User: A leucine on one of the target's helices lies amid hydrophobic side chains from the binder. How does the rest of the interface fit around it?

The target, a helix-turn-helix domain-containing protein from Paraburkholderia: MGIGDRLKEERVRLGYTQPDFAALVGASKSSLIRWEAGTKSPDIAHLAEWSTVGLDVLYVATGTRSQPLESTLTKEEEVLLDNYRHSAPEDQAVVRRTASAVAKPRKRSSAA

The starting minibinder: MSDEELYRILVRALQQLLIQFVEARRQGGSPDAVRQIEDEILELLEWIRRTIERIRREERRRNH

Backbone model:
Amino acid sequence: MGIGDRLKEERVRLGYTQPDFAALVGASKSSLIRWEAGTKSPDIAHLAEWSTVGLDVLYVATGTRSQPLESTLTKEEEVLLDNYRHSAPEDQAVVRRTASAVAKPRKRSSAA
Amino acid sequence: MSDEELYRILVRALQQLLIQFVEARRQGGSPDAVRQIEDEILELLEWIRRTIERIRREERRRNH
């Protein structure tokens, strides 16, 4: 099942016709037909606008549905995430490698 | 931290970035600023995808 199929599922779940759903993001019905058929893909801007009416962007992009968090993140988790977002790209890479190493050892390093 | 905890954090971050992206586009933010948020969303989606794959791999091992 591809992105286009999941996009159609979300449109139907939200109760929109193709022309009405396309209009939400300033697109033609023809564009939406092509996106749902998989001959073309919507960009992130389209998905983000649809998220304002309840489209699950993660599901469309990855096939895994977002679930509402049971509660807000703990304060510690919010701080960790905020620090990650405001870190330099090189520091962000360290955090990603550290998280992967705990779950699975890093197998390759760039020697050349 | 477990991959399940990481997944929840990353999904929350995605939701917040999507809100920021829509707001920046509607307010007429600079093209560079809007593109930076878009790039962050794409990178985050890839990180979530890899985290999901680790979780699913672990579930398969436990379930035989």

Reply: That is the target's Leu58, met by Tyr7 and Leu14 from the binder's first helix and Leu45 and Ile48 from its second. Nearby, the binder's Leu18, Phe21 and Val22 cover the target's Ala48, while Glu38, Ile41 and Leu42 gather around the target's Ile44. None of these binders has been made or assayed, so all structures and binding effects are predictions.

User: What does Gly29Ala/Ile48Leu do to the binder?

Reply: It is predicted to bind better and becomes the best design so far. Leu48 rests against the target's Leu58 as isoleucine does, perhaps with a more suitable shape, while loop position 29 makes no lasting contact either way. The binder's Arg25 loses a salt bridge, but Arg8 gains one to the target's Glu77, Trp47 reaches Ala99, and Arg49 hydrogen-bonds to the Ala61 backbone. Neither substitution can take the credit alone.

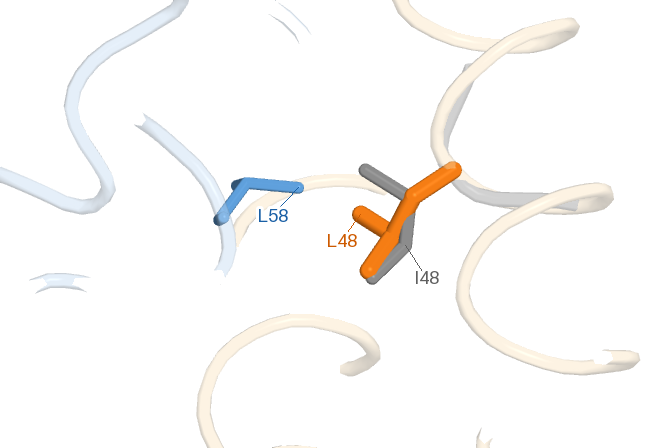
Ile48Leu beside the target's Leu58, with the old side chain gray, the new one orange and target residues blue. Only one of the repeated predictions is pictured each time, with dashes for its possible hydrogen bonds; the discussion ignores those that don't recur across predictions.

User: With those carried forward, what about Glu38Ile/Arg49Trp?

Reply: This mutant is predicted to bind far worse. Position 38 leaves the target's Ile44, tryptophan fails to keep the arginine's hydrogen bond to Ala61, and the binder adopts another pose.

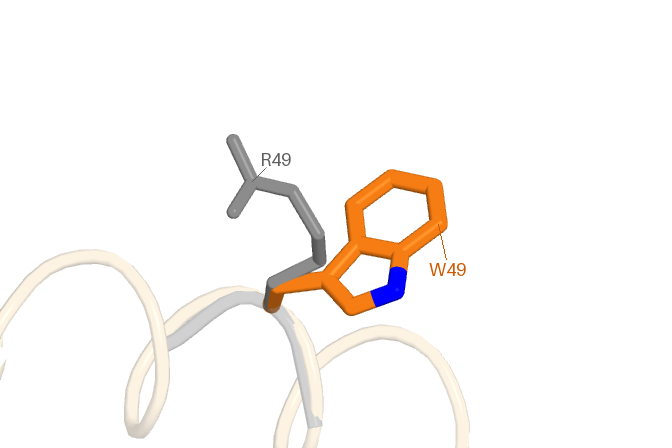
Arg49Trp, with no target residue near enough to be drawn.

User: And Glu38Phe/Glu43Asn?

Reply: The pair is predicted to be severely damaging. Phe38 also loses the target's Ile44. Position 43, previously without a stable partner, touches the target's Ile3 and hydrogen-bonds to Ser41, but these contacts belong to a different pose and do not add to the original fit.

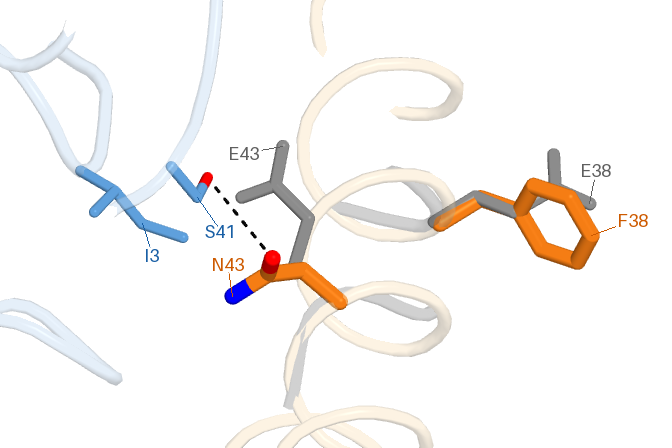
Glu38Phe/Glu43Asn with the target's Ile3 and Ser41.

User: How does Arg8Glu/Arg25Pro fare?

Reply: It is predicted to impair binding greatly. Glu8 still touches the target's Leu73, but replaces the salt bridge to Glu77 with a like charge. Pro25 gives up the target's Ala45 and, lacking a backbone amide hydrogen, may disturb the first helix.

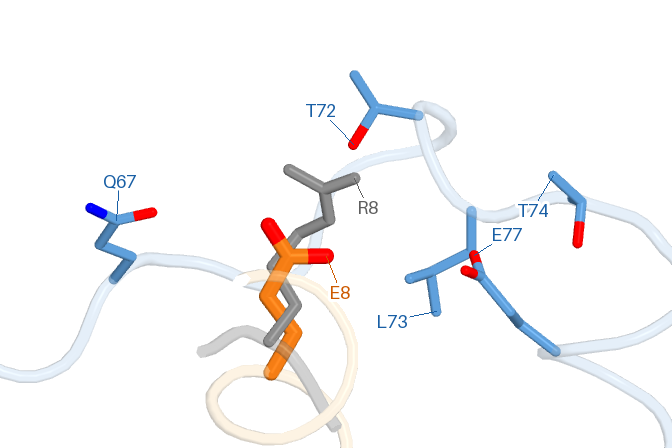
Arg8Glu near the target's Leu73 and Glu77.

User: What happens with Val22Ala/Arg26Lys/Glu43Asp?

Reply: Together they are predicted to bind much worse. Val22 fits against the target's Ala48, Glu49 and Thr52, whereas alanine only grazes Ala48 and Thr52. Lys26 keeps the positive charge but loses the salt bridge to Glu49. Asp43 gains one with the target's Arg96, apparently too little compensation.

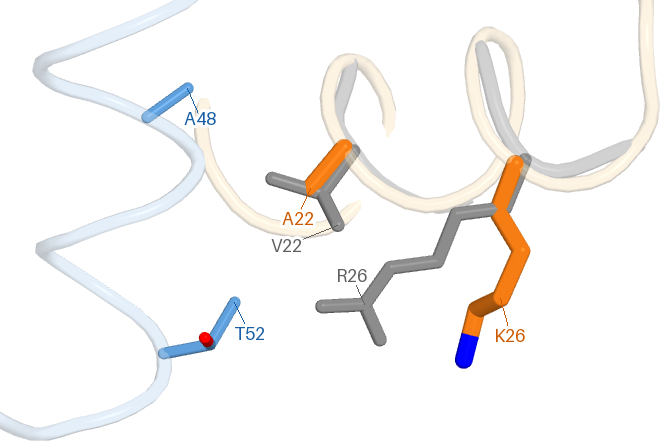
Val22Ala/Arg26Lys with the target's Ala48 and Thr52.

User: And Arg8Ala/Glu38Ser/Arg50Ile?

Reply: This one is predicted to bind worse. Ala8 scarcely reaches the target's Leu73 and cannot pair with Glu77. Ser38 retains contact with Ile44, and position 50 has no regular partner before or after, so losing Arg8 is a plausible cause.

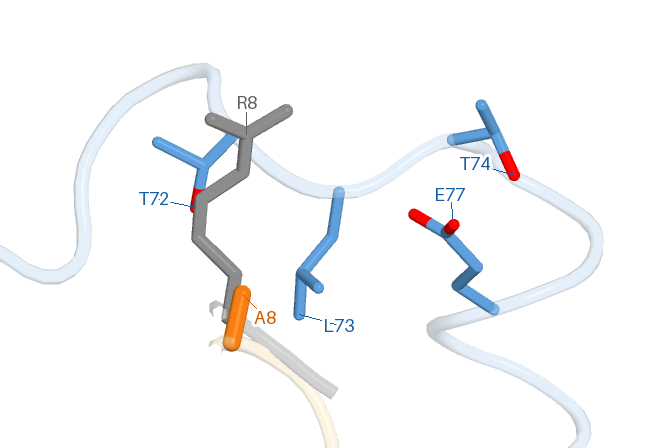
Arg8Ala near the target's Leu73 and Glu77.

User: What is the result of Ile9Leu/Leu17Tyr/Leu45Thr?

Reply: These are predicted to be highly damaging. The original residues touch the target's Glu77, Arg96 and Ala61, respectively, but the mutant cannot be placed reliably. A small polar threonine may suit the hydrophobic surface at Ala61 poorly, though any of the substitutions could be responsible.

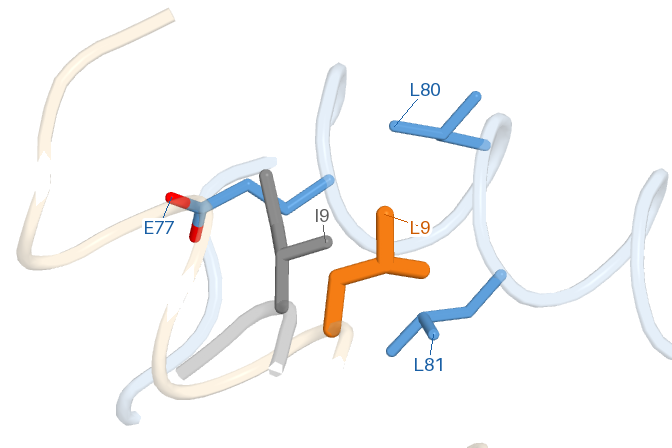
Ile9Leu beside the target's Glu77, Leu80 and Leu81.

User: What about Glu38Trp/Trp47Ile?

Reply: The mutant is predicted to bind far worse, and no dependable pose emerges. Isoleucine may be too small to replace the broad ring of Trp47 against the target's Ala99, while tryptophan adds considerable bulk where Glu38 meets Ile44.

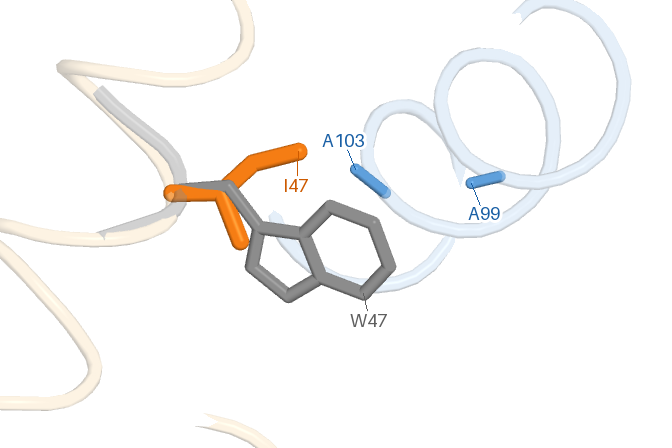
Trp47Ile overlaid on the earlier pose, near the target's Ala99 and Ala103.

User: How about Glu38Tyr/Glu40Ile/Arg56Lys?

Reply: This combination is predicted to impair binding severely. Tyr38 keeps the target's Ile44 and adds a hydrogen bond to Asp43, but Ile40 loses a salt bridge to Arg96, and Lys56 only brushes Thr64, which the arginine hydrogen-bonds. The binder shifts, taking its Leu14, Phe21 and Arg25 off the target's Leu58, Ile44 and Ala45, respectively.

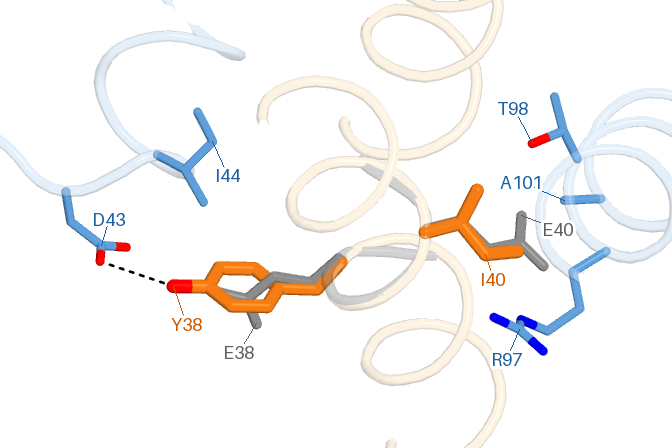
Glu38Tyr/Glu40Ile with target residues including Asp43, Ile44 and Arg97.

User: And Tyr7Phe/Val22Thr/Ile41Val?

Reply: They are predicted to bind worse. Phe7 stays against the target's Leu58 and Thr64 and touches Gln67, but lacks the hydroxyl that bonds to the Arg65 backbone. Val41 still meets Ile44. Thr22, valine-shaped but polar, makes only glancing contact with Ala48, Glu49 and Thr52, echoing the loosened packing of Ala22.

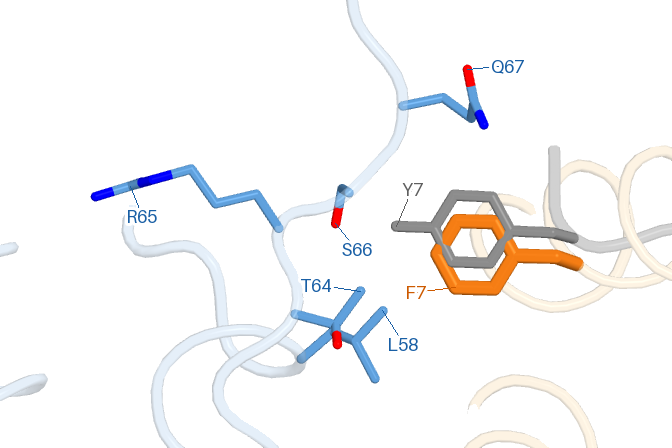
Tyr7Phe with the target's Leu58 and the stretch from Thr64 to Gln67.

User: What does Leu18Lys/Leu45Phe do?

Reply: It is predicted to be very damaging, with no trustworthy placement on the target. Leu18 ordinarily lies against the target's Ala48 and Val57, where burying a lysine's charge would probably be costly. Phenylalanine may also fit poorly where Leu45 meets Ala61.

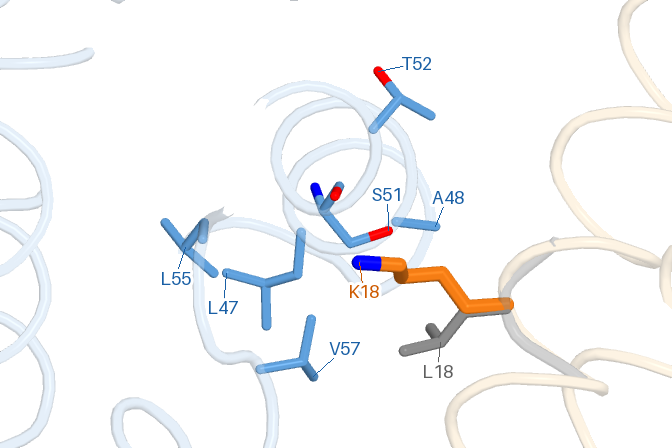
Leu18Lys overlaid on the earlier pose, near the target's Ala48, Ser51 and Val57.

User: And Tyr7Phe/Glu53Ala/His64Ser?

Reply: This mutant is predicted to improve binding, making it the best design so far. Phe7 holds the target's Leu58 and Thr64 without the hydrogen bond to Arg65. Positions 53 and 64 of the binder have no persistent contacts before or after. Its Gln16 gains packing against the target's Arg85, while Arg49 loses its bond to Ala61. The contacts do not clearly explain the gain, but it suggests that the earlier Tyr7Phe mutant suffers from Val22Thr or Ile41Val.

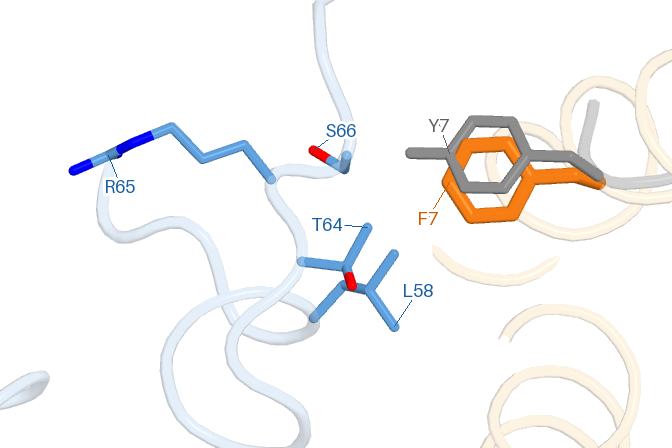
Tyr7Phe beside the target's Leu58, Thr64, Arg65 and Ser66.

User: Building on that design, what about Leu14Phe/Leu45Ala?

Reply: It is predicted to bind far worse, and its pose is uncertain. The leucines contact the target's Leu58 and Ala61, respectively. Enlarging one while shrinking the other apparently fails to rebuild a matching surface.

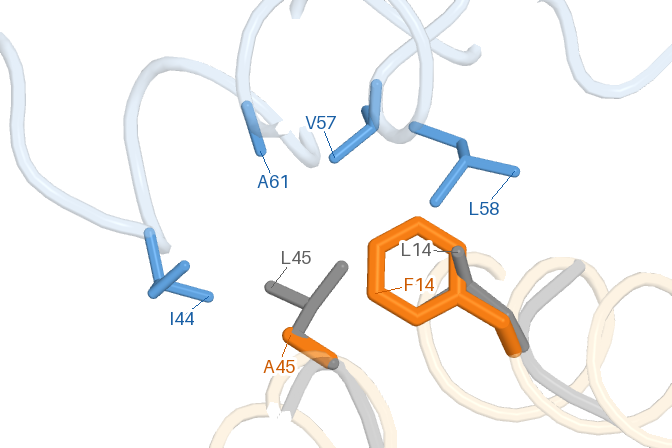
Leu14Phe/Leu45Ala overlaid on the earlier pose, with the target's Ile44, Val57, Leu58 and Ala61.

User: And Leu14Phe/Leu45Trp?

Reply: This pair is predicted to impair binding greatly. Phe14 trades the target's Leu58 for Val57, and Trp45 spreads from Ala61 onto Leu58 and Thr62. The binder's Leu48 loses Leu58, Arg25 loses Ala45, and Glu43 loses a salt bridge to Arg96. The large rings may displace their neighbors.

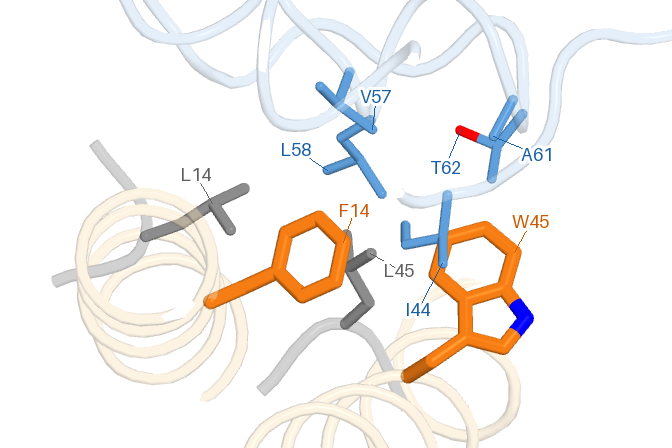
Leu14Phe/Leu45Trp among the target's Ile44, Val57, Leu58, Ala61 and Thr62.

User: How does Gln15Asn/Phe21Leu fare?

Reply: It is predicted to be tolerated, with little change, so the best design so far stands. Asn15 drops faint contacts with the target's Ser66 and Leu69. Leu21 loses Ala45 but still covers Ile44 and Ala48, which may suffice. The binder's Arg12, Gln16 and Trp47 also shed some packing without evident cost.

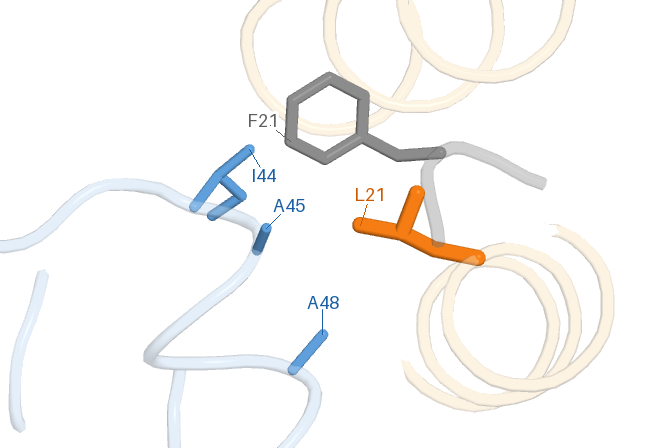
Phe21Leu beside the target's Ile44, Ala45 and Ala48.

User: What about Glu40Ala/Arg57Glu?

Reply: The mutant is predicted to bind about as well and is not carried forward. Ala40 gives up the target's Arg96, and position 57 has no settled partner with either charge. The pose shifts, separating the binder's Ile9 from Glu77 and Arg12 from Leu81, but also moving Glu5 away from the like-charged Glu77. These effects may offset each other.

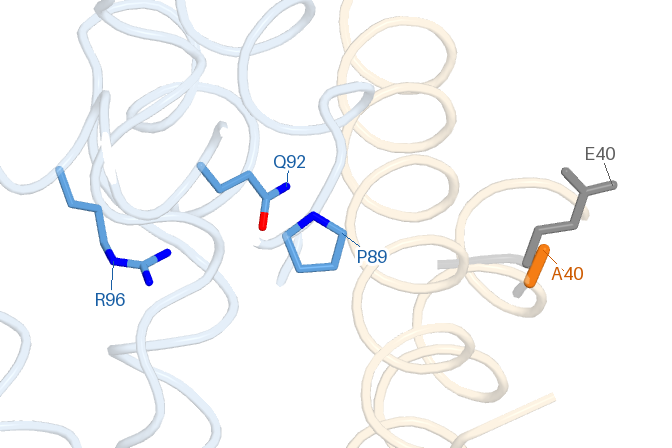
Glu40Ala near the target's Pro89, Gln92 and Arg96.

User: Which design is best overall?

Reply: The one carrying Tyr7Phe/Gly29Ala/Ile48Leu/Glu53Ala/His64Ser is predicted to bind far better than the start, with a confidently modelled interface.

Its sequence: MSDEELFRILVRALQQLLIQFVEARRQGASPDAVRQIEDEILELLEWLRRTIARIRREERRRNS

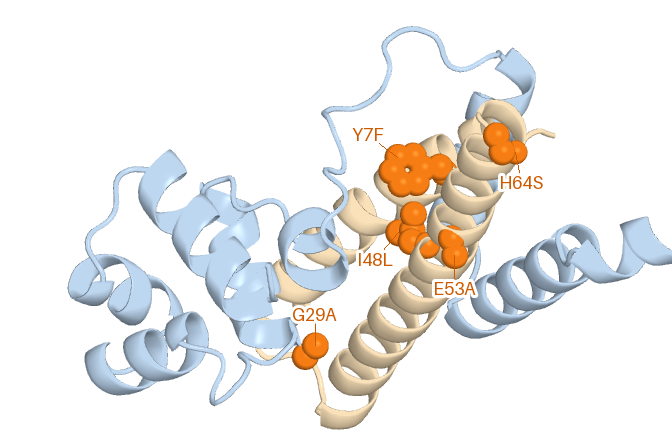
The final complex, with the target pale blue, the binder pale orange and side chains that differ from the start as orange spheres.

User: What does this target want from a binder?

Reply: The predictions favor closely fitted hydrophobic side chains over the target's Ile44, Ala48, Val57, Leu58 and Ala61. That means binder leucines at 14, 18, 45 and 48, an aromatic ring at 7, valine at 22, and phenylalanine or leucine at 21. Around this core, the best design keeps Trp47 against the target's Ala99, Arg26 paired with Glu49, and Arg56 bonded to Thr64. Arg8 also seems worth keeping, whereas Glu40 appears dispensable.

The predictions disfavor a charge at 18, proline at 25, a smaller or polar residue at 22, extra bulk at 14, and resizing Leu45 in either direction. Every mutant replacing Glu38 is also predicted to bind worse. Since substitutions always come in groups here, each preference is an inference, but new contacts appear to be worth little when they disturb the existing hydrophobic fit.